Client: The target is the HK97 gp10 family phage protein from Methanobrevibacter sp.; the sequence may be one domain of it.
Target sequence: MPVEITRNDTFTKKTDSSAYIKAMEDTVSEVSQKTMSECQSECPVRTGNLRDSHSVESDGMEATIRNSAEYWMYVVYGTSRMSANNYPQRAWNTIISQDMIGEIFKNKLKENGIDTE
Starting design, an 88-residue minibinder: MEPNLKIKMEQLTFKKVDKDGNIKEVEALEISAKDSDGNELGFPIIDIDDPDSVYKAFKNKDKGKVVIKLLKKKFKGISDEPEVKIIN

The two are predicted to dock like this:
């Protein structure tokens, strides 16, 4: 039987939902920080400015990784004389391949008083 | 415009059939990333009741559908690793 997936905007878990929400937000924050650190490891380095200009802005269930160096777009997208280098996507793929996100979420649940065994 | 990487967590549910033929509803979390052009990357899906259970999803660009590959190890009683499409 095929598996049917329905996306929800409400939490229906029977435990304390506020603690689950906090754990989810903290998971997003930690995953995004790890992804930013991977970006710093994979970006091209000459003076270190590009590496040091990354930041994460977290807002609830969302986070955005940015870089304040104005030439970042030319590095990522390339130019007529420079090949594109989408290292942020590679960083994300690296982080999700490490199979650690469930452990992160479990630890955040524990920090918020939810024991998943 | 300006490149960025947007990471988002969403709740979802899916239904599976256990080895006894009973339908079981699983509440889960999806963590995904998009670049500024809206291109989606692979996104893990985590069972809320069993965070060690991790599902991997892939986007098939040819037809705009998403295929979720379930990890057999985390779903005892399910046959070989089935592929599931998400309608949306």
């Amino acid at each position: 039987m095929p598996v049917e997936i329905t996306r929800n905007d409400t939490f229906t878990k029977k435990t304390d939902s506020s603690a689950y929400i906090k754990a989810m937000e903290d998971t997003v924050s930690e995953v995004s920080q790890k992804t930013m650190s991977e970006c710093q490891s994979e970006c091209p380095v000459r003076t270190g400015n590009l590496r040091d200009s990354h930041s994460v802005e977290s807002d609830g269930m969302e986070a955005t990784i940015r870089n304040s160096a104005e030439y970042w777009m030319y590095v990522v997208y390339g130019t007529s004389r420079m090949s594109a280098n989408n290292y942020p996507q590679r960083a994300w793929n690296t982080i999700i391949s490490q199979d650690m996100i469930g452990e992160i979420f479990k630890n955040k649940l524990k920090e918020n008083g939810i024991d998943t065994e | 415009m300006e490149p960025n990487l947007k990471i988002k967590m969403e709740q979802l549910t899916f239904k599976k059939v256990d080895k006894d033929g009973n339908i079981k509803e699983v509440e889960a979390l999806e963590i995904s990333a998009k670049d500024s052009d809206g291109n989606e990357l692979g996104f893990p899906i985590i069972d809320i009741d069993d965070p060690d259970s991790v599902y991997k999803a892939f986007k098939n660009k040819d037809k705009g559908k998403v295929v979720i590959k379930l990890l057999k190890k985390k779903f005892k009683g399910i046959s070989d690793e089935p592929e599931v499409k998400i309608i949306n």

Consultant: Every structure and binding effect discussed here is computed; none has been measured.

Client: The first mutant carries Leu29 to Met and Leu70 to Val. In the starting design, the binder's Leu29, on strand 2, rests against the target's Met24 and Phe105, and Leu70, on helix 1, only brushes Val3. What happens?

Consultant: The predicted effect is neutral, so the starting design remains the current lead. Met29 still meets Met24 and Phe105, while Val70 has no steady contact with the target. One flexible nonpolar side chain probably stands in for another at position 29.

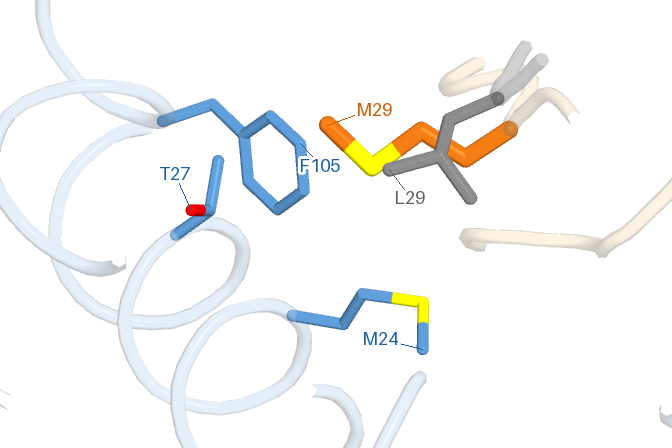
Leu29 to Met beside the target's Met24, Thr27 and Phe105, with the old side chain in gray, the new one in orange and the target's residues in blue. Here and below, any dashes link polar atoms that lie close in one sampled model; the discussion ignores those that don't recur across predictions.

Client: Now four mutations on that lead: Met1 to Lys, Leu5 to Asp, Lys8 to Ile and Glu27 to Asp. The binder's Leu5, on strand 1, pairs backbone to backbone with the target's Ile65 and lies against Ile65 and Pro88. Lys8 sits against Glu62, Glu27 hydrogen-bonds to Thr12 and the backbone of Lys13, and Met1 has only marginal contacts.

Consultant: This mutant scores far below the current lead, which stays in place. The model finds no placement it can trust, so there are no new contacts to read. Asp5 would put a charge where a nonpolar side chain met Ile65 and Pro88, a likely problem, but four mutations arrive together and the blame can't be divided.

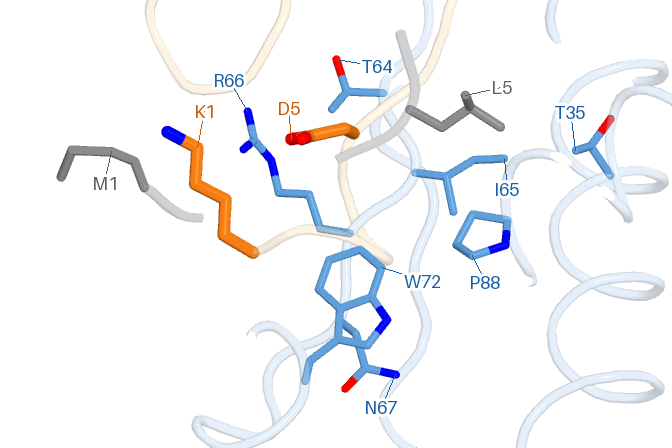
Leu5 to Asp and Met1 to Lys, laid onto the earlier design's pose, near the target's Thr35, Thr64, Ile65, Arg66, Asn67, Trp72 and Pro88.

Client: What about Asn4 to Glu with Val84 to Ile? The binder's Asn4, on strand 1, touches the target's Thr64; Val84, on strand 5, lies against Val3 and Ile5.

Consultant: It scores level with the current lead and doesn't replace it. Glu4 keeps Thr64 and forms a salt bridge with the target's Arg66, while Ile84 keeps Val3 but loses Ile5. Elsewhere, the binder's Asp49 loses its salt bridge with Lys13. Gains and losses may simply cancel.

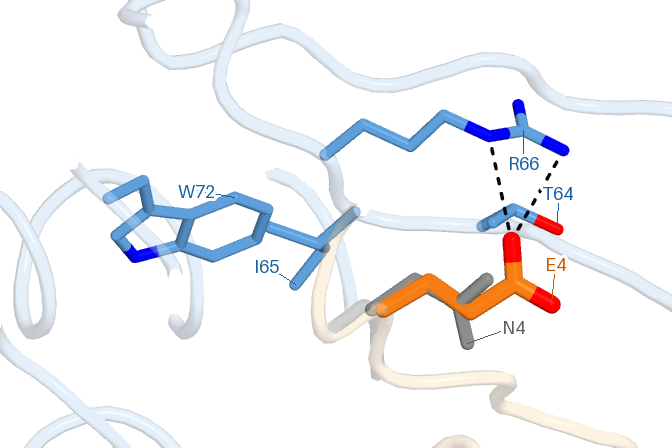
Asn4 to Glu near the target's Thr64, Ile65, Arg66 and Trp72.

Client: Another four: Leu12 to Ile, Lys16 to Phe, Lys56 to Leu and Val66 to Glu. The binder's Leu12, on strand 1, rests on the target's Ile5 and Arg7. Lys16 on strand 1, Lys56 on strand 4 and Val66 on helix 1 have no steady contacts.

Consultant: The predicted effect is positive, and this mutant becomes the current lead. Ile12 keeps both of its neighbors. Phe16 now grazes the target's Val3 and Leu56 grazes Ile96; Glu66 still touches nothing steadily. Replacing two lysines with nonpolar side chains near nonpolar residues may help, though nothing here separates the four mutations.

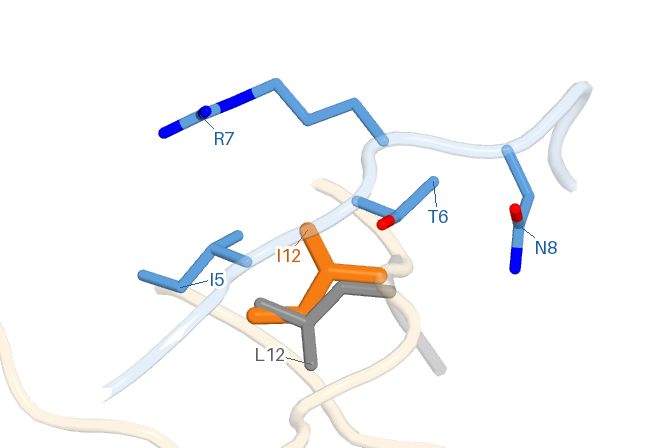
Leu12 to Ile near the target's Ile5, Thr6, Arg7 and Asn8.

Client: On that new lead, consider Leu5 to Lys, Phe14 to His, Phe16 to Met and Lys63 to Ile. The binder's Leu5 still pairs with the target's Ile65 and sits by Pro88. Phe14, on strand 1, covers Val3 and Ile5, Phe16 grazes Val3, and Lys63, on helix 1, hydrogen-bonds to Gln89.

Consultant: This combination is expected to hurt badly, and the lead is unchanged. Again the model settles on no reliable pose. Lys5 would bring a charge, and His14 a more polar ring, to nonpolar surroundings; that is a plausible cause, but not one the group of four can prove.

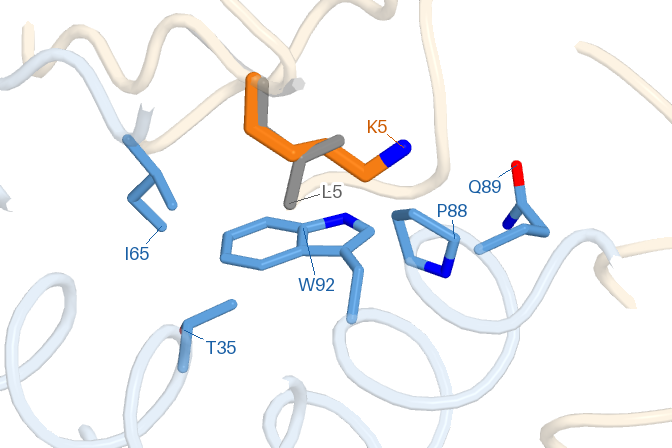
Leu5 to Lys near the target's Thr35, Ile65, Pro88, Gln89 and Trp92.

Client: Then Lys8 to Arg, Lys15 to Phe, Ile48 to Leu and Leu71 to Glu. The binder's Lys8 grazes the target's Met61 and Glu62. Lys15, on strand 1, pairs through its backbone with Glu4 and also rests against it. Ile48, in a loop, touches Thr15, and Leu71, on helix 1, has no steady contact.

Consultant: There is no real change in score, so the current lead holds. Arg8 sits more firmly against Glu62, Phe15 keeps the backbone pairing, Leu48 turns to the target's Phe105, and Glu71 stays free. At position 48, leucine is probably tolerated because it is as nonpolar as isoleucine.

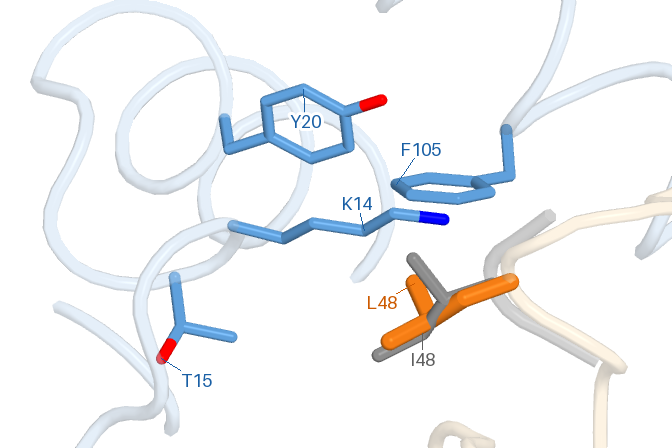
Ile48 to Leu near the target's Lys14, Thr15, Tyr20 and Phe105.

Client: Next, Phe43 to His, Ile46 to Lys, Asp80 to Tyr and Lys85 to Asn. The binder's Ile46, on strand 3, lies against the target's Ile101 and Phe105. Phe43, on the same strand, grazes Ile5 and Ile96, Lys85 on strand 5 grazes Val3, and Asp80 sits in a loop without steady contact.

Consultant: This mutant scores far below the current lead, which stays. Lys46 does gain a salt bridge with the target's Asp99 and touches Ile101 and Gly102, but it loses Phe105. His43 has only slight contact with Trp92 and Ile96, and neither Tyr80 nor Asn85 has a steady partner. The salt bridge may not repay placing a charge in a nonpolar patch, though the other mutations could share the blame.

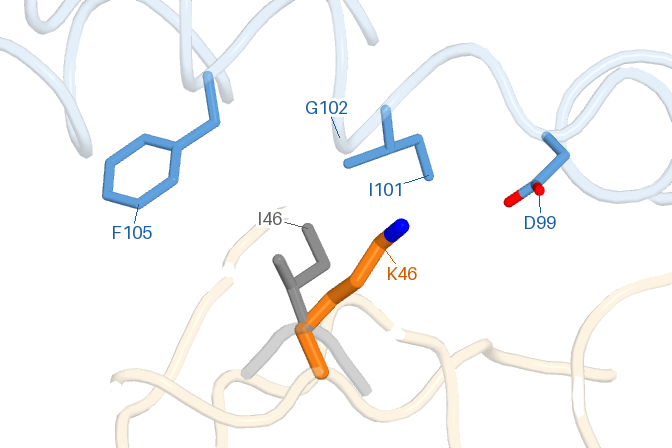
Ile46 to Lys near the target's Asp99, Ile101, Gly102 and Phe105.

Client: Two loop mutations now: Ile48 to Pro and Asp52 to Asn. The binder's Ile48 touches the target's Thr15, and Asp52 forms a salt bridge with Lys106.

Consultant: The predicted effect is strongly negative, so the lead is kept. Pro48 has only faint contacts with the target's Lys14, Tyr20, Phe105 and Leu109, and Asn52 merely grazes Lys106. Asparagine has no charge, so that salt bridge is gone, which probably contributes; the share due to proline is unknown.

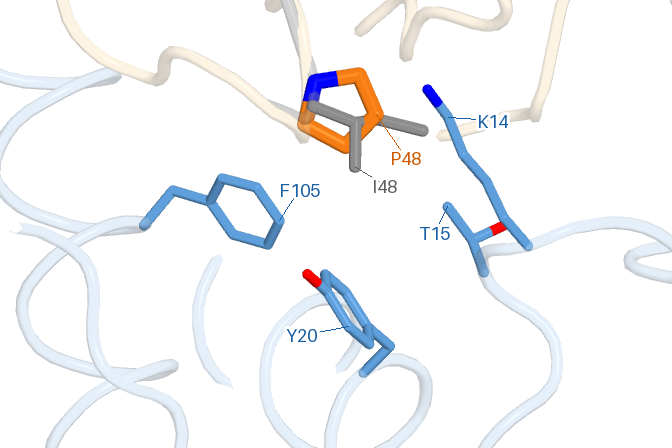
Ile48 to Pro near the target's Lys14, Thr15, Tyr20 and Phe105.

Client: Asn4 to Glu returns, now on the current lead and alongside Lys63 to Gln. Here the binder's Asn4 pairs with the target's Ile65 through the backbone, hydrogen-bonds from its side chain to the backbone of Asn67, and touches Ile65, Arg66 and Pro88. Lys63 hydrogen-bonds to Gln89.

Consultant: It scores above the current lead and takes its place. Glu4 keeps the backbone pairing, hydrogen-bonds to the target's His54, Asn67 and Tyr87, and also sits against Trp72 and Pro88. Gln63 loses the bond to Gln89 and finds no steady contact. The wider set of polar partners around Glu4 may explain the gain, where the earlier Glu4 mutant had only Arg66 and stayed level. Still, the two mutations aren't tested apart.

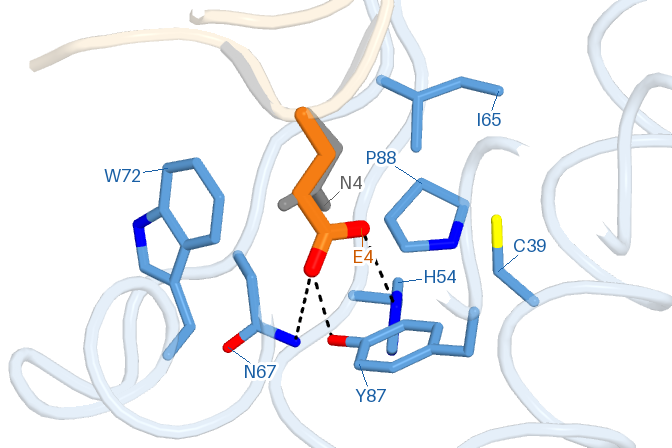
Asn4 to Glu near the target's Cys39, His54, Ile65, Asn67, Trp72, Tyr87 and Pro88.

Client: With Glu4 in the lead, take Ile7 to Glu and Ile31 to Thr. The binder's Ile7, on strand 1, lies against the target's Ser32, Thr35 and Trp92 and pairs through its backbone with Ala63. Ile31, on strand 2, also meets Trp92.

Consultant: The pair is expected to hurt severely, and the lead doesn't change. No dependable pose emerges. Glu7 would set a charge against the target's Trp92, and Thr31 is smaller and more polar than isoleucine; either could weaken this nonpolar contact.

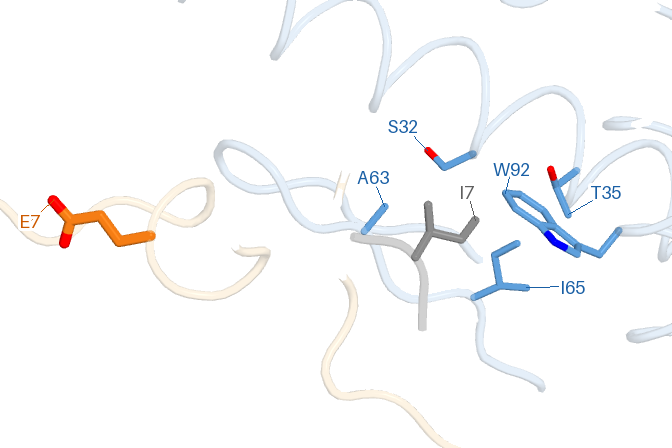
Ile7 to Glu, laid onto the earlier design's pose, near the target's Ser32, Thr35, Ala63, Ile65 and Trp92.

Client: What of Thr13 to Val and Leu41 to Val? The binder's Thr13, on strand 1, pairs with the target's Thr6 through the backbone and hydrogen-bonds to Asn8. Leu41, in a loop, rests on Gln89 and Trp92.

Consultant: The mutant scores below the current lead, which remains. Val13 keeps the backbone pairing but can't make the side-chain hydrogen bond to Asn8, and Val41 keeps both neighbors. The binder's Glu4 also loses its bond to Asn67. The Asn8 bond is an incomplete explanation, since the mutant with Leu48 lost it too and stayed level.

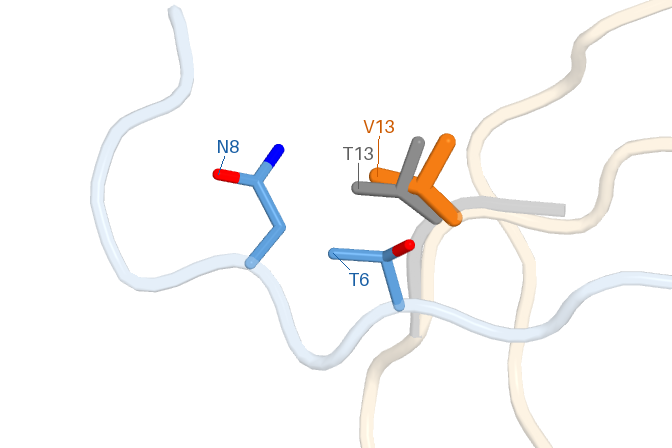
Thr13 to Val near the target's Thr6 and Asn8.

Client: Now Ile31 to Leu with Lys85 to Phe. The binder's Ile31 rests on the target's Trp92, and Lys85 on Val3.

Consultant: The predicted effect is positive, and this becomes the current lead. Leu31 touches the target's Val31 and Ile101 as well as Trp92, and Phe85 stays against Val3. Added nonpolar contact is the likely reason, with the credit shared between two untested halves.

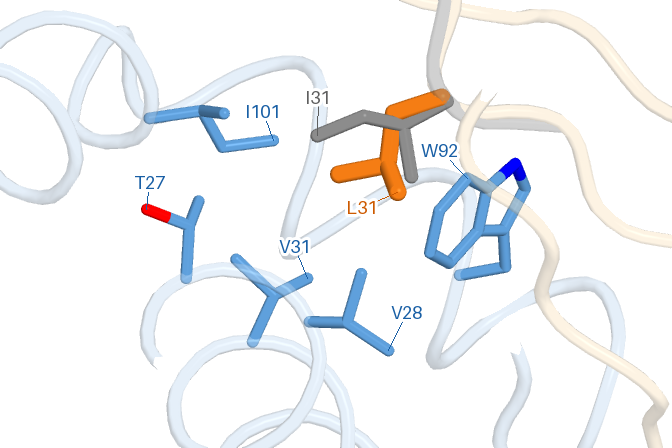
Ile31 to Leu near the target's Thr27, Val28, Val31, Trp92 and Ile101.

Client: On this lead, try Leu5 to Tyr and Ile7 to Leu. The binder's Leu5 pairs with the target's Ile65 and lies against Ile65 and Pro88; Ile7 pairs with Ala63 and lies against Ser32 and Trp92.

Consultant: The score is essentially unchanged, so the lead stays. Tyr5 keeps the pairing, meets the target's Trp72 and Pro88, and hydrogen-bonds to Asn86. Leu7 keeps all of Ile7's contacts. Meanwhile, the binder's Glu4 loses its bond to His54 and its backbone pairing with Ile65, which may offset what Tyr5 gains.

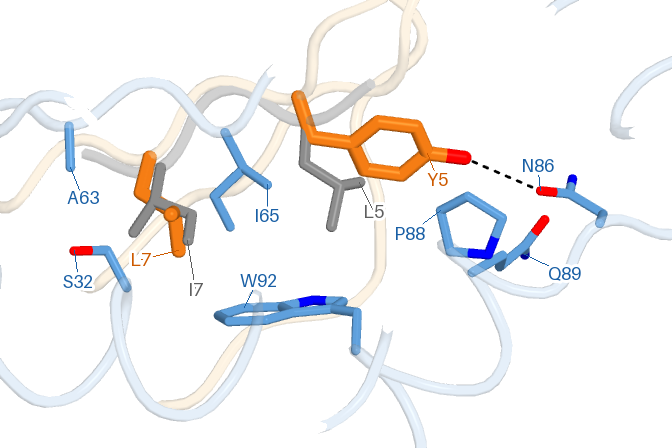
Leu5 to Tyr and Ile7 to Leu near the target's Ser32, Ala63, Ile65, Asn86, Pro88, Gln89 and Trp92.

Client: Consider Ala33 to Ser and Leu70 to Phe. The binder's Ala33, on strand 2, sits against the target's Trp92, and Leu70, on helix 1, now touches Ser97.

Consultant: This mutant is expected to hurt, and it isn't carried forward. Ser33 keeps Trp92 and even adds a hydrogen bond to it. Phe70 leaves Ser97 for the target's Arg90 and Asn93, while the binder's Glu66 loses its hydrogen bond to Asn93. The larger ring may disturb the helix's contacts, but Ser33 can't be cleared.

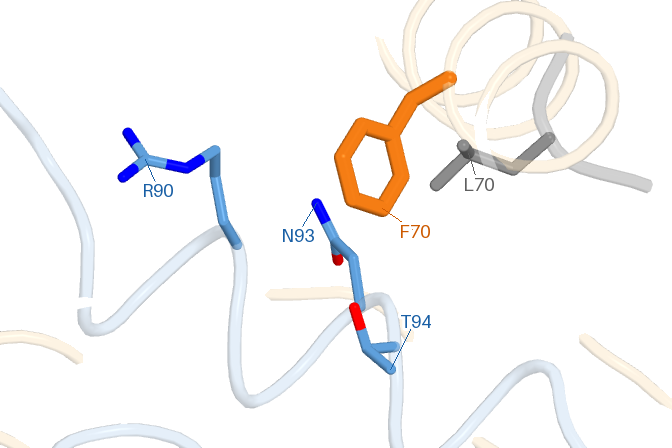
Leu70 to Phe, with the old binder laid onto the new pose, near the target's Arg90, Asn93 and Thr94.

Client: And Ala33 to Gln with Glu83 to Tyr? The binder's Ala33 rests on the target's Trp92, and Glu83 is in a loop with no steady contact.

Consultant: It scores far below the current lead, which holds its place. Gln33 still touches Trp92 and Tyr83 touches nothing steadily, but the binder's Glu4 loses its bond to His54 and its pairing with Ile65. Those losses alone don't account for the drop, because the Tyr5 mutant shows them too and stays level. Gln33's greater bulk may matter; the contacts leave this open.

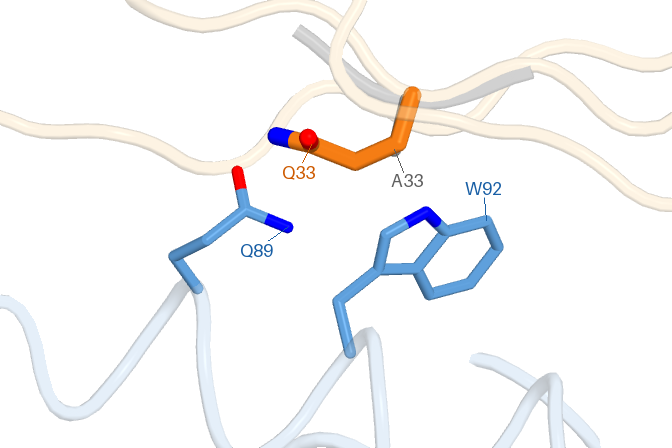
Ala33 to Gln near the target's Gln89 and Trp92.

Client: Then Lys6 to Ala and Pro51 to Lys. The binder's Lys6, on strand 1, grazes the target's Ala63 and Thr64. Pro51, in a loop, rests on Gly102, Phe105, Lys106 and Thr116.

Consultant: The predicted effect is negative, and the lead stands. Ala6 has the same slight contacts as before. Lys51 keeps Phe105 and gains Leu109, but loses Gly102, Lys106 and Thr116 and comes close to the target's Lys14. Repulsion between like charges is a reasonable suspect.

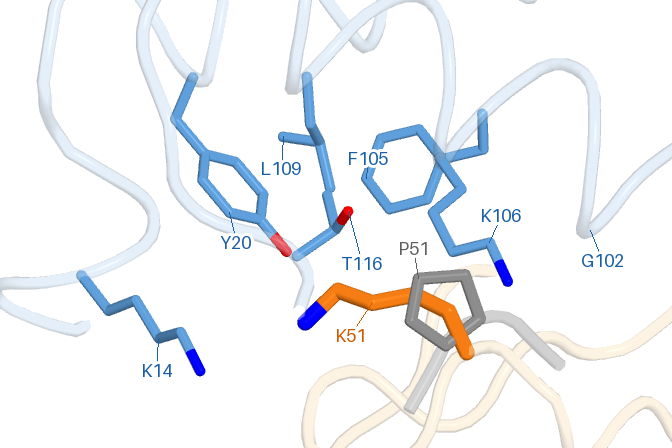
Pro51 to Lys near the target's Lys14, Tyr20, Gly102, Phe105, Lys106, Leu109 and Thr116.

Client: Which design is best overall, and how does it compare with the start?

Consultant: The mutant that brought in Leu31 and Phe85 is the overall best, and it scores far above the starting design. It also carries Glu4, Ile12, Phe16, Leu56, Gln63 and Glu66.
Best design: MEPELKIKMEQITFKFVDKDGNIKEVEALELSAKDSDGNELGFPIIDIDDPDSVYLAFKNKDQGKEVIKLLKKKFKGISDEPEVFIIN

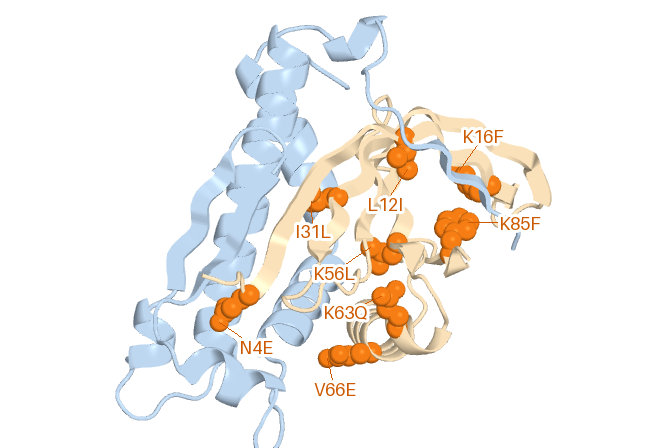
The whole final complex, with the target in pale blue, the binder in pale orange, and the side chains that differ from the start as orange spheres.

Client: So what does this target want from a binder?

Consultant: The predictions favor a nonpolar core along strands 1 and 2. Position 5 accepts Leu or Tyr beside the target's Ile65 and Pro88, and position 7 accepts Ile or Leu against Trp92. The mutants with a charge at either site fall far behind, though always with other mutations present. Position 31 favors Leu, which reaches Val31, Trp92 and Ile101. Position 33 is best left as Ala, since both mutants that change it lose ground, again in company.

At the edge of that core, position 4 favors Glu, provided it can reach His54, Asn67 and Tyr87; the same residue gives no gain when it meets only Thr64 and Arg66. Near Val3, Phe at 14 and 85 suits the nonpolar surroundings.

On the other side, position 46 favors Ile near Ile101, and 48 takes Ile or Leu. Pro51 and Asp52 look worth keeping, the latter for its salt bridge with Lys106. The things to avoid are charges facing the nonpolar patches and extra positive charge near Lys14. Because every mutant combines mutations, these are leanings, and single mutations would be needed to separate them.